# Side-chain changes in a minibinder against a Bet v I/Major latex protein domain

The target was a Bet v I/Major latex protein domain-containing protein from Ranunculales, possibly a single domain of it: MVTGSFSDEFTSSIPPKRFWSAAIVDSHILIPKIAPQYIESIELEGDGGAGTIKTFKFGQVVKDMKVVKNRVDVLDPENFLYKYSVVGGSGKFETASFQIKVEASSDGGSVVKISGEYSTVGDYVPTETESNAAKGGTVRMLKAVEGYLIAKPDAYA

The starting design was a 90-residue minibinder: MLKLKFVYDGKSYEVEVEDKDVIPASEFDLPDDVKDILVNIFDSDGEDSVAILVEFEDENGDSNFAVFMNSPVVEGEVLEVDLSKPANIQ

The site comprised target residues K33 to Y38, a loop bearing Q60 and V61, and the helical stretch from R140 to A151, followed by K152. Binder strands 3 and 4 lay against the target loop around Q37, while strand 6 faced the helical stretch. Structures and binding outcomes alike came from prediction, and nothing was measured. Each mutant was made from the running best and compared with it.

1. S49E was expected to be a much weaker binder than the starting design. Binder S49, on strand 5, had hydrogen-bonded to target K152. Glutamate can in principle pair with lysine, but the mutant could not be placed reliably on the target, so the contacts did not explain the loss.

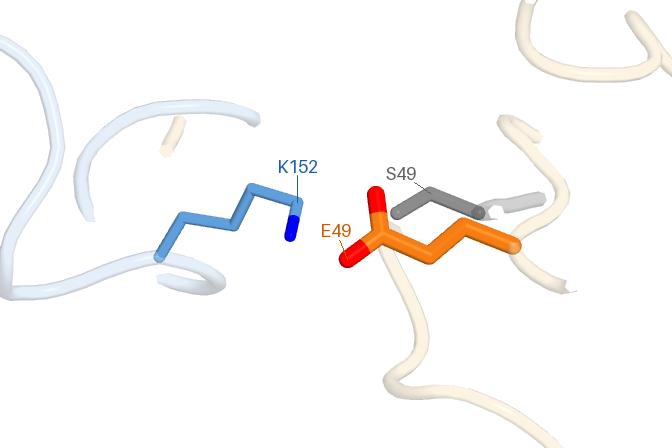
S49E overlaid on the earlier pose near target K152, with the old side chain gray, the new one orange and the target blue. In every panel, a dashed line is a polar contact in that particular model; a bond that most other predictions lack is treated as absent in the text.

2. S44E increased predicted affinity and became the running best. The serine, on strand 4, had only grazed target Y148 and K152. The glutamate formed salt bridges with target K33 and K152, and both hydrogen-bonded to and packed against Y148. Its greater reach and negative charge probably suited this lysine-flanked patch.

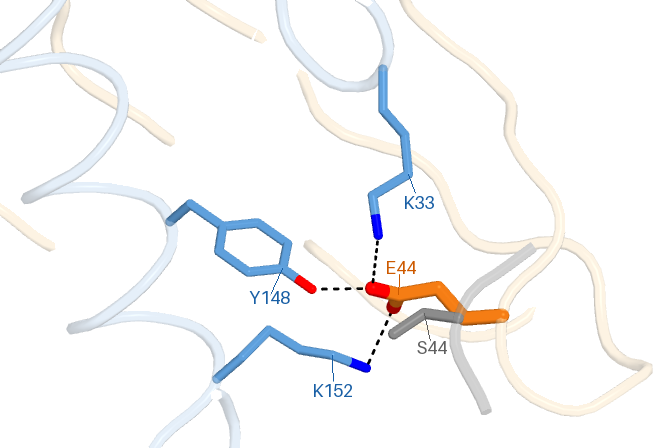
S44E with target K33, Y148 and K152.

3. S49E/S63D raised predicted affinity further, and both changes were kept. Binder E49 turned a marginal contact with target K152 into a salt bridge, while E44 lost its own bridge to that lysine. On strand 6, D63 paired with target R140, against which serine had merely rested. Binder V67 and A87 also gained contact with target A151, and binder N88 with target I150. S49E was thus tolerated in this new setting, although neither change could be credited separately.

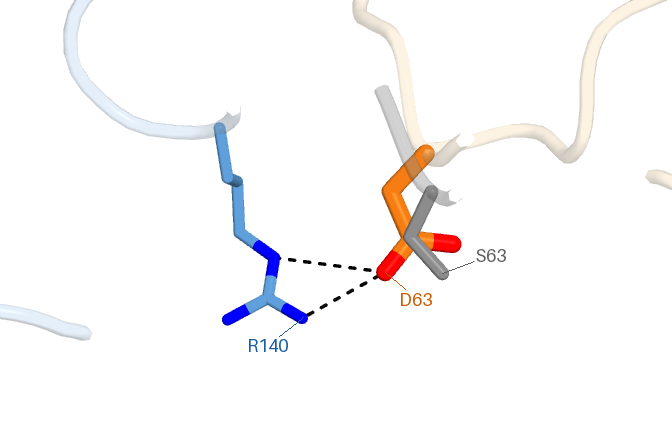
S63D with target R140.

4. With V67K, predicted affinity decreased sharply. The valine, on strand 6, had lain against target G147 and A151, whereas the lysine found no stable partner, and binder A87 and N88 lost their contacts with the same helix. Glycine and alanine offer a shallow, uncharged surface, probably a poor match for a long, charged side chain.

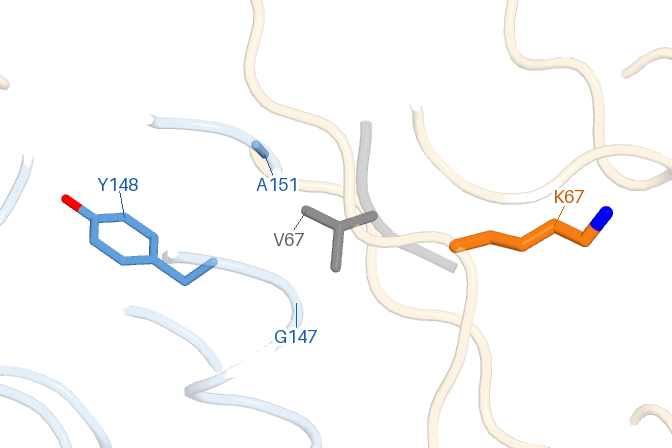
V67K with target G147, Y148 and A151.

5. N64Y was expected to bind far more weakly. Binder N64, on strand 6, had only brushed target K143, and the mutant gave no dependable model of the complex. So slight a contact did not account for the result, though the ring may have been too bulky there.

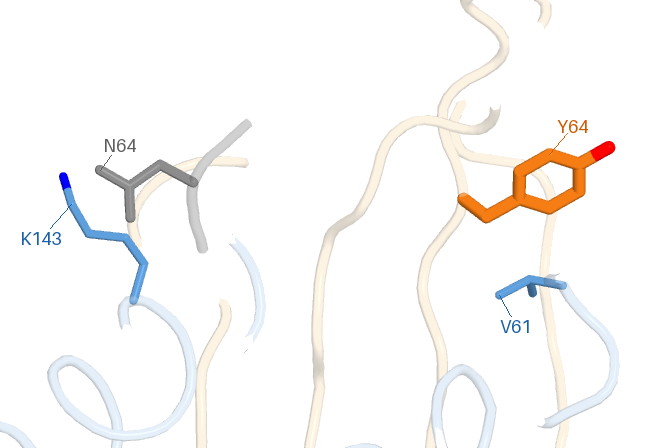
N64Y overlaid on the earlier pose, with target V61 and K143.

6. L38K/V67T caused a large decrease in predicted affinity. Binder L38, on strand 4, had packed against target Q37 and Y38, and binder V67 against target G147 and A151. The mutant's placement was uncertain. Both changes put polar groups where hydrocarbon had met the target, and either or both may have been responsible.

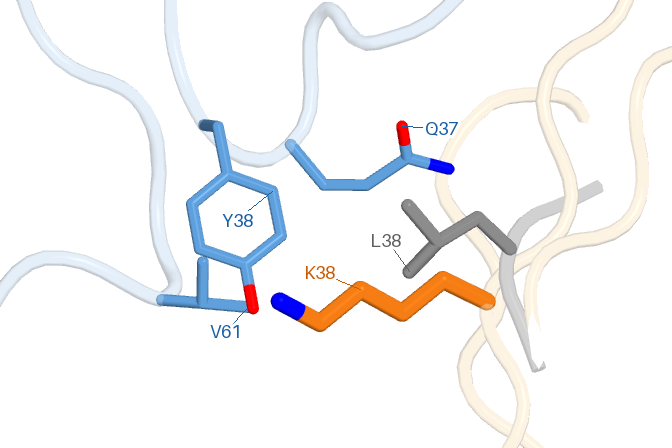
L38K overlaid on the earlier pose, with target Q37, Y38 and V61.

7. L38G was predicted to be a much weaker binder. Glycine gave up the leucine's packing on target Y38 and scarcely reached Q37. Binder F42 and E44 gained contacts, but V67, A87 and N88 lost packing around target I150 and A151. The leucine probably helped seat the binder, and glycine may also have loosened the strand.

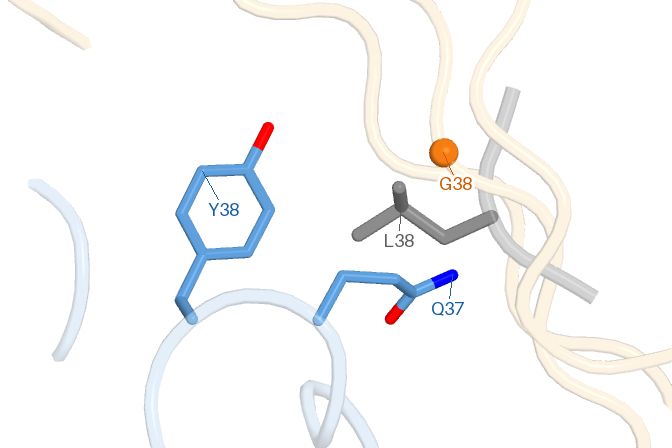
L38G with target Q37 and Y38.

8. E55L greatly decreased predicted affinity. From strand 5, the glutamate had made a hydrogen bond to target Y38 and a salt bridge to target R140. Leucine can form neither, which may be why no reliable bound arrangement emerged.

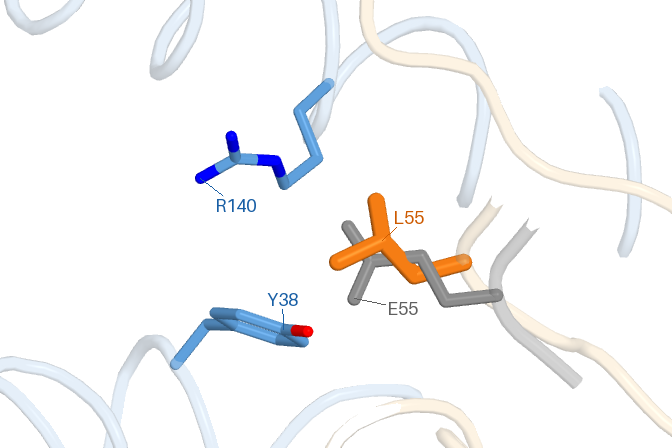
E55L with target Y38 and R140.

9. Predicted affinity fell steeply with E44I. The change removed the binder's salt bridge to target K33 and left the binding mode unresolved. Both serine and isoleucine had now fared worse than glutamate, suggesting that this position needed a carboxylate more than it needed bulk.

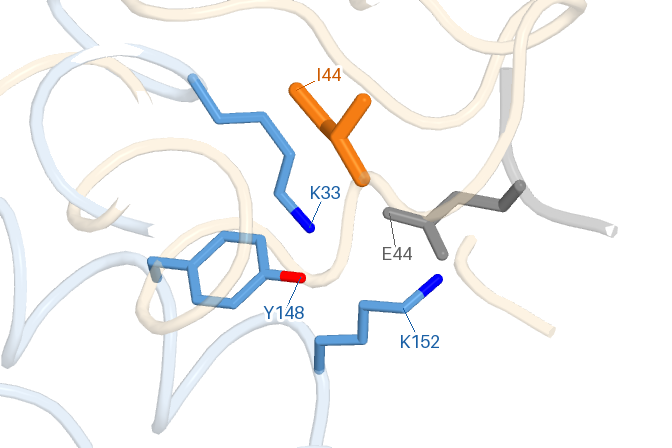
E44I overlaid on the earlier pose, with target K33, Y148 and K152.

10. K20I was expected to be a far weaker binder. Binder K20, on strand 3, had rested on target P36 and made backbone hydrogen bonds to target Q37 and Q60. No trustworthy complex was obtained. Backbone bonds do not require lysine as such, so the substitution may have acted indirectly by disturbing the strand's position.

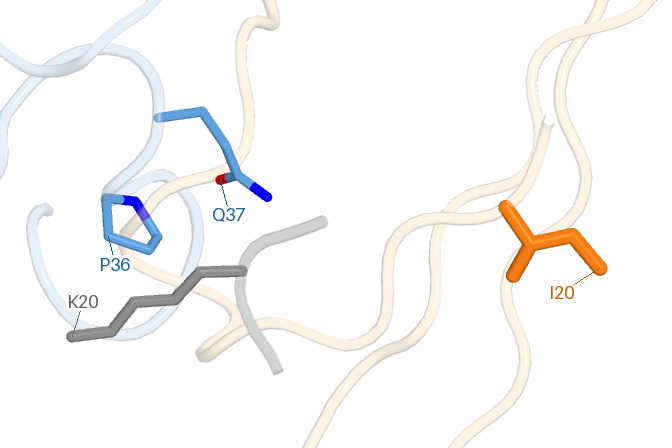
K20I overlaid on the earlier pose, with target P36 and Q37.

11. N40M lowered predicted affinity substantially. The asparagine, on strand 4, had hydrogen-bonded to target Q37 and the backbone of target I34 while touching P36. The mutant had no well-defined position on the target. Methionine lacks the amide, and its nonpolar surface apparently could not replace those directional bonds.

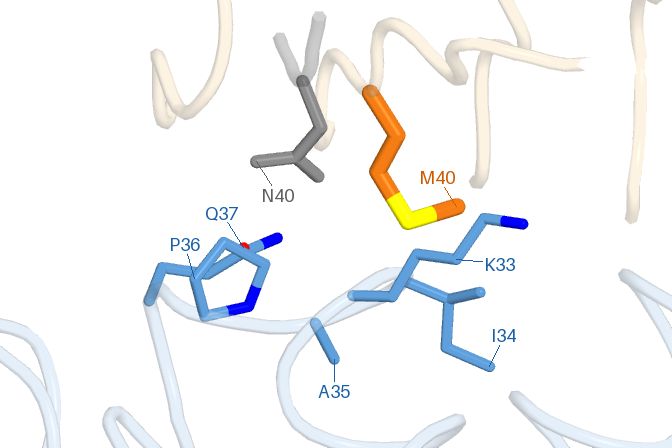
N40M with target residues K33 to Q37.

12. For K20V/D21V, predicted affinity was far lower. Both original residues had made backbone hydrogen bonds to target Q37, and binder K20 had also contacted target P36 and Q60. New contacts could not be assigned with confidence. Replacing adjacent charged residues with valines may have unsettled strand 3, but the effect of D21V was not isolated.

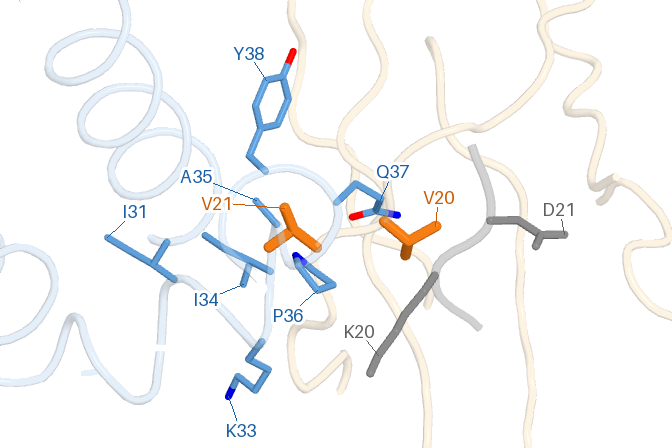
K20V/D21V overlaid on the earlier pose, with target I31 and K33 to Y38.

13. K20W/M69L was expected to bind much more weakly. The changes affected separate parts of the interface, since binder K20 had met the target around P36, while M69, on strand 6, had packed against target Y148 and K152. The complex was poorly defined, and this mutant alone could not show which change mattered.

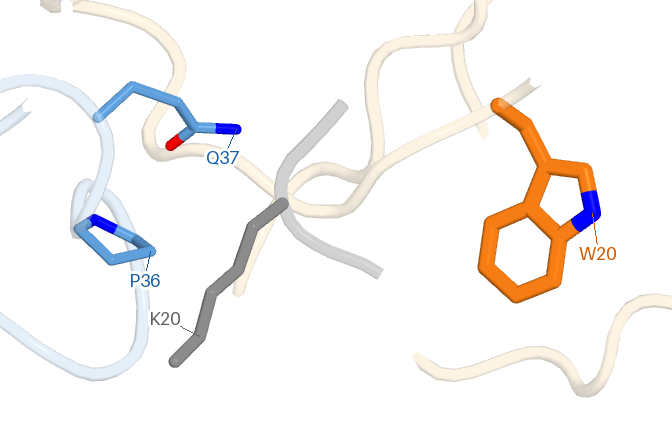
K20W from the double mutant, overlaid on the earlier pose with target P36 and Q37.

14. K20W alone also decreased predicted affinity greatly. The lysine's contacts with target P36, Q37 and Q60 again gave way to an uncertain placement. This change was therefore sufficient for a large loss, leaving the effect of M69L unknown. Every hydrophobic replacement tried at position 20 had fared badly, suggesting a need for lysine's charge or flexibility.

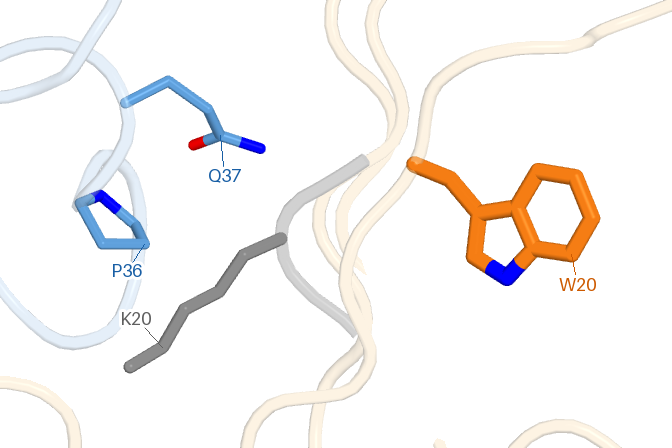
K20W overlaid on the earlier pose, with target P36 and Q37.

15. F42V was expected to be a much stronger binder and became the running best. Valine, on strand 4, packed against target K33 as phenylalanine had. The gains appeared beside it: binder D43 made a backbone hydrogen bond to target K33, and binder E44 gained packing on target Y148 and K152. The smaller side chain, which also favors strand conformations, probably let this segment settle closer to the target.

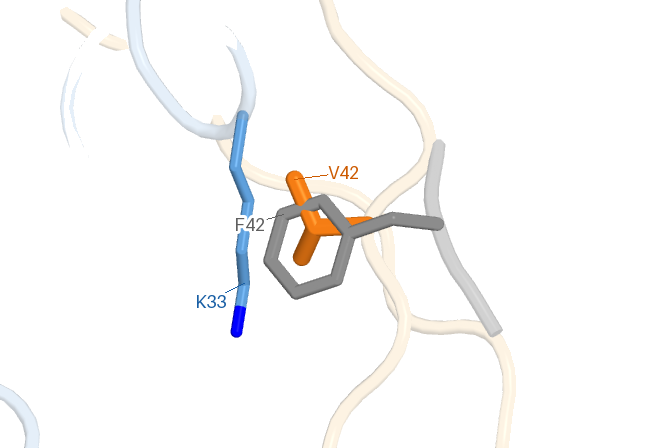
F42V with target K33.

16. E49Y/L53I markedly decreased predicted affinity. On strand 5, tyrosine reduced the salt bridge with target K152 to a glancing contact, while I53 packed on target A35 where leucine had skimmed target I34 and A144. Elsewhere, binder D62 paired with target K135, and binder F65 and M69 reached target M141 and A151, respectively. However, binder D43 lost its bond to target K33, E44 its salt bridge to K152, and E55 its packing on Y38. The lost polar interactions may have outweighed the gains, but neither change was tested alone.

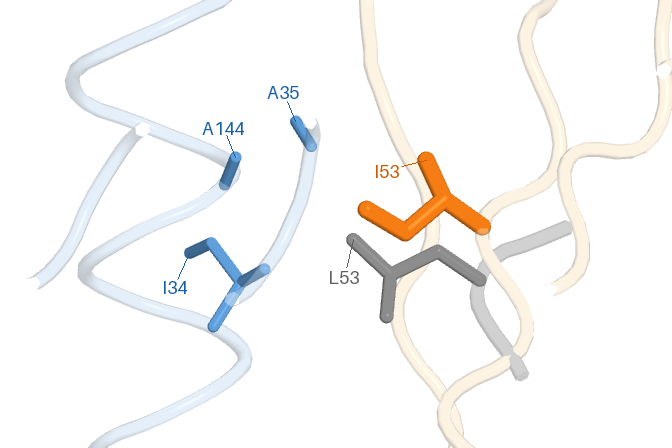
L53I with target I34, A35 and A144.

17. F65W left predicted affinity essentially unchanged and was not kept. On strand 6, tryptophan preserved the phenylalanine's packing against target Y38, R140 and A144, reached target K143 and hydrogen-bonded to the R140 backbone. In exchange, binder D63 lost its salt bridge to R140, and binder E55 and N64 lost packing on Y38 and K143, respectively. The larger ring seemed to gain about as much as it cost its neighbors.

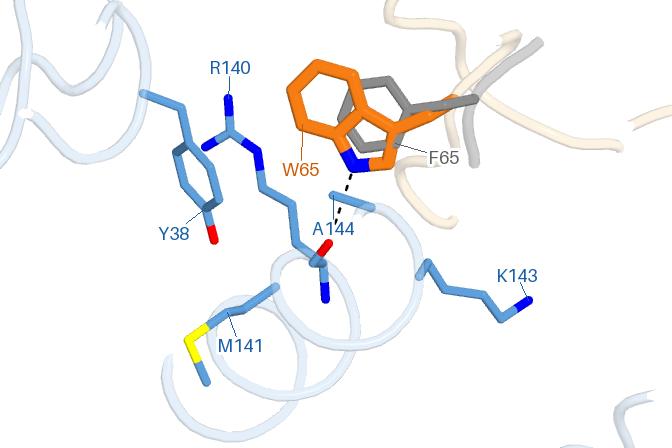
F65W with target Y38, R140, M141, K143 and A144.

The best design overall carried F42V/S44E/S49E/S63D. Its interface was modelled with confidence, and it was expected to be a much stronger binder than the starting design.

Its sequence was: MLKLKFVYDGKSYEVEVEDKDVIPASEFDLPDDVKDILVNIVDEDGEDEVAILVEFEDENGDDNFAVFMNSPVVEGEVLEVDLSKPANIQ

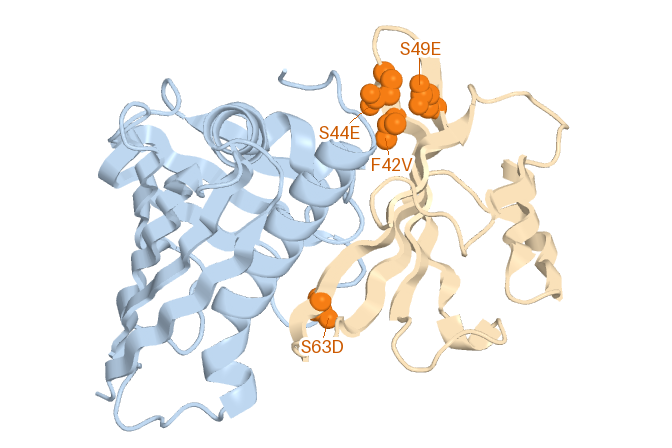
The final complex, with the target pale blue, the binder pale orange and the side chains changed by F42V/S44E/S49E/S63D as orange spheres.

Against this target, the predictions favored acidic binder side chains facing the basic residues of the site. Binder E44 paired with target K33 and K152, E49 with K152, and E55 and D63 with R140. The evidence was clearest for E44 and E55, because E49 and D63 entered together and S49E alone had been unfavorable in the starting design.

Along the target segment from K33 to Y38, the predictions favored close, hydrogen-bonded strands, with lysine at binder position 20, leucine at 38, the asparagine amide at 40 and a compact valine at 42. Against the target helix from R140 to A151, they favored a small nonpolar residue at binder position 67 and accepted either phenylalanine or tryptophan at 65. They argued against hydrophobic replacements at binder positions 20, 40, 44 and 55, and against glycine at 38, a large ring at 42 or 64, and lysine at 67.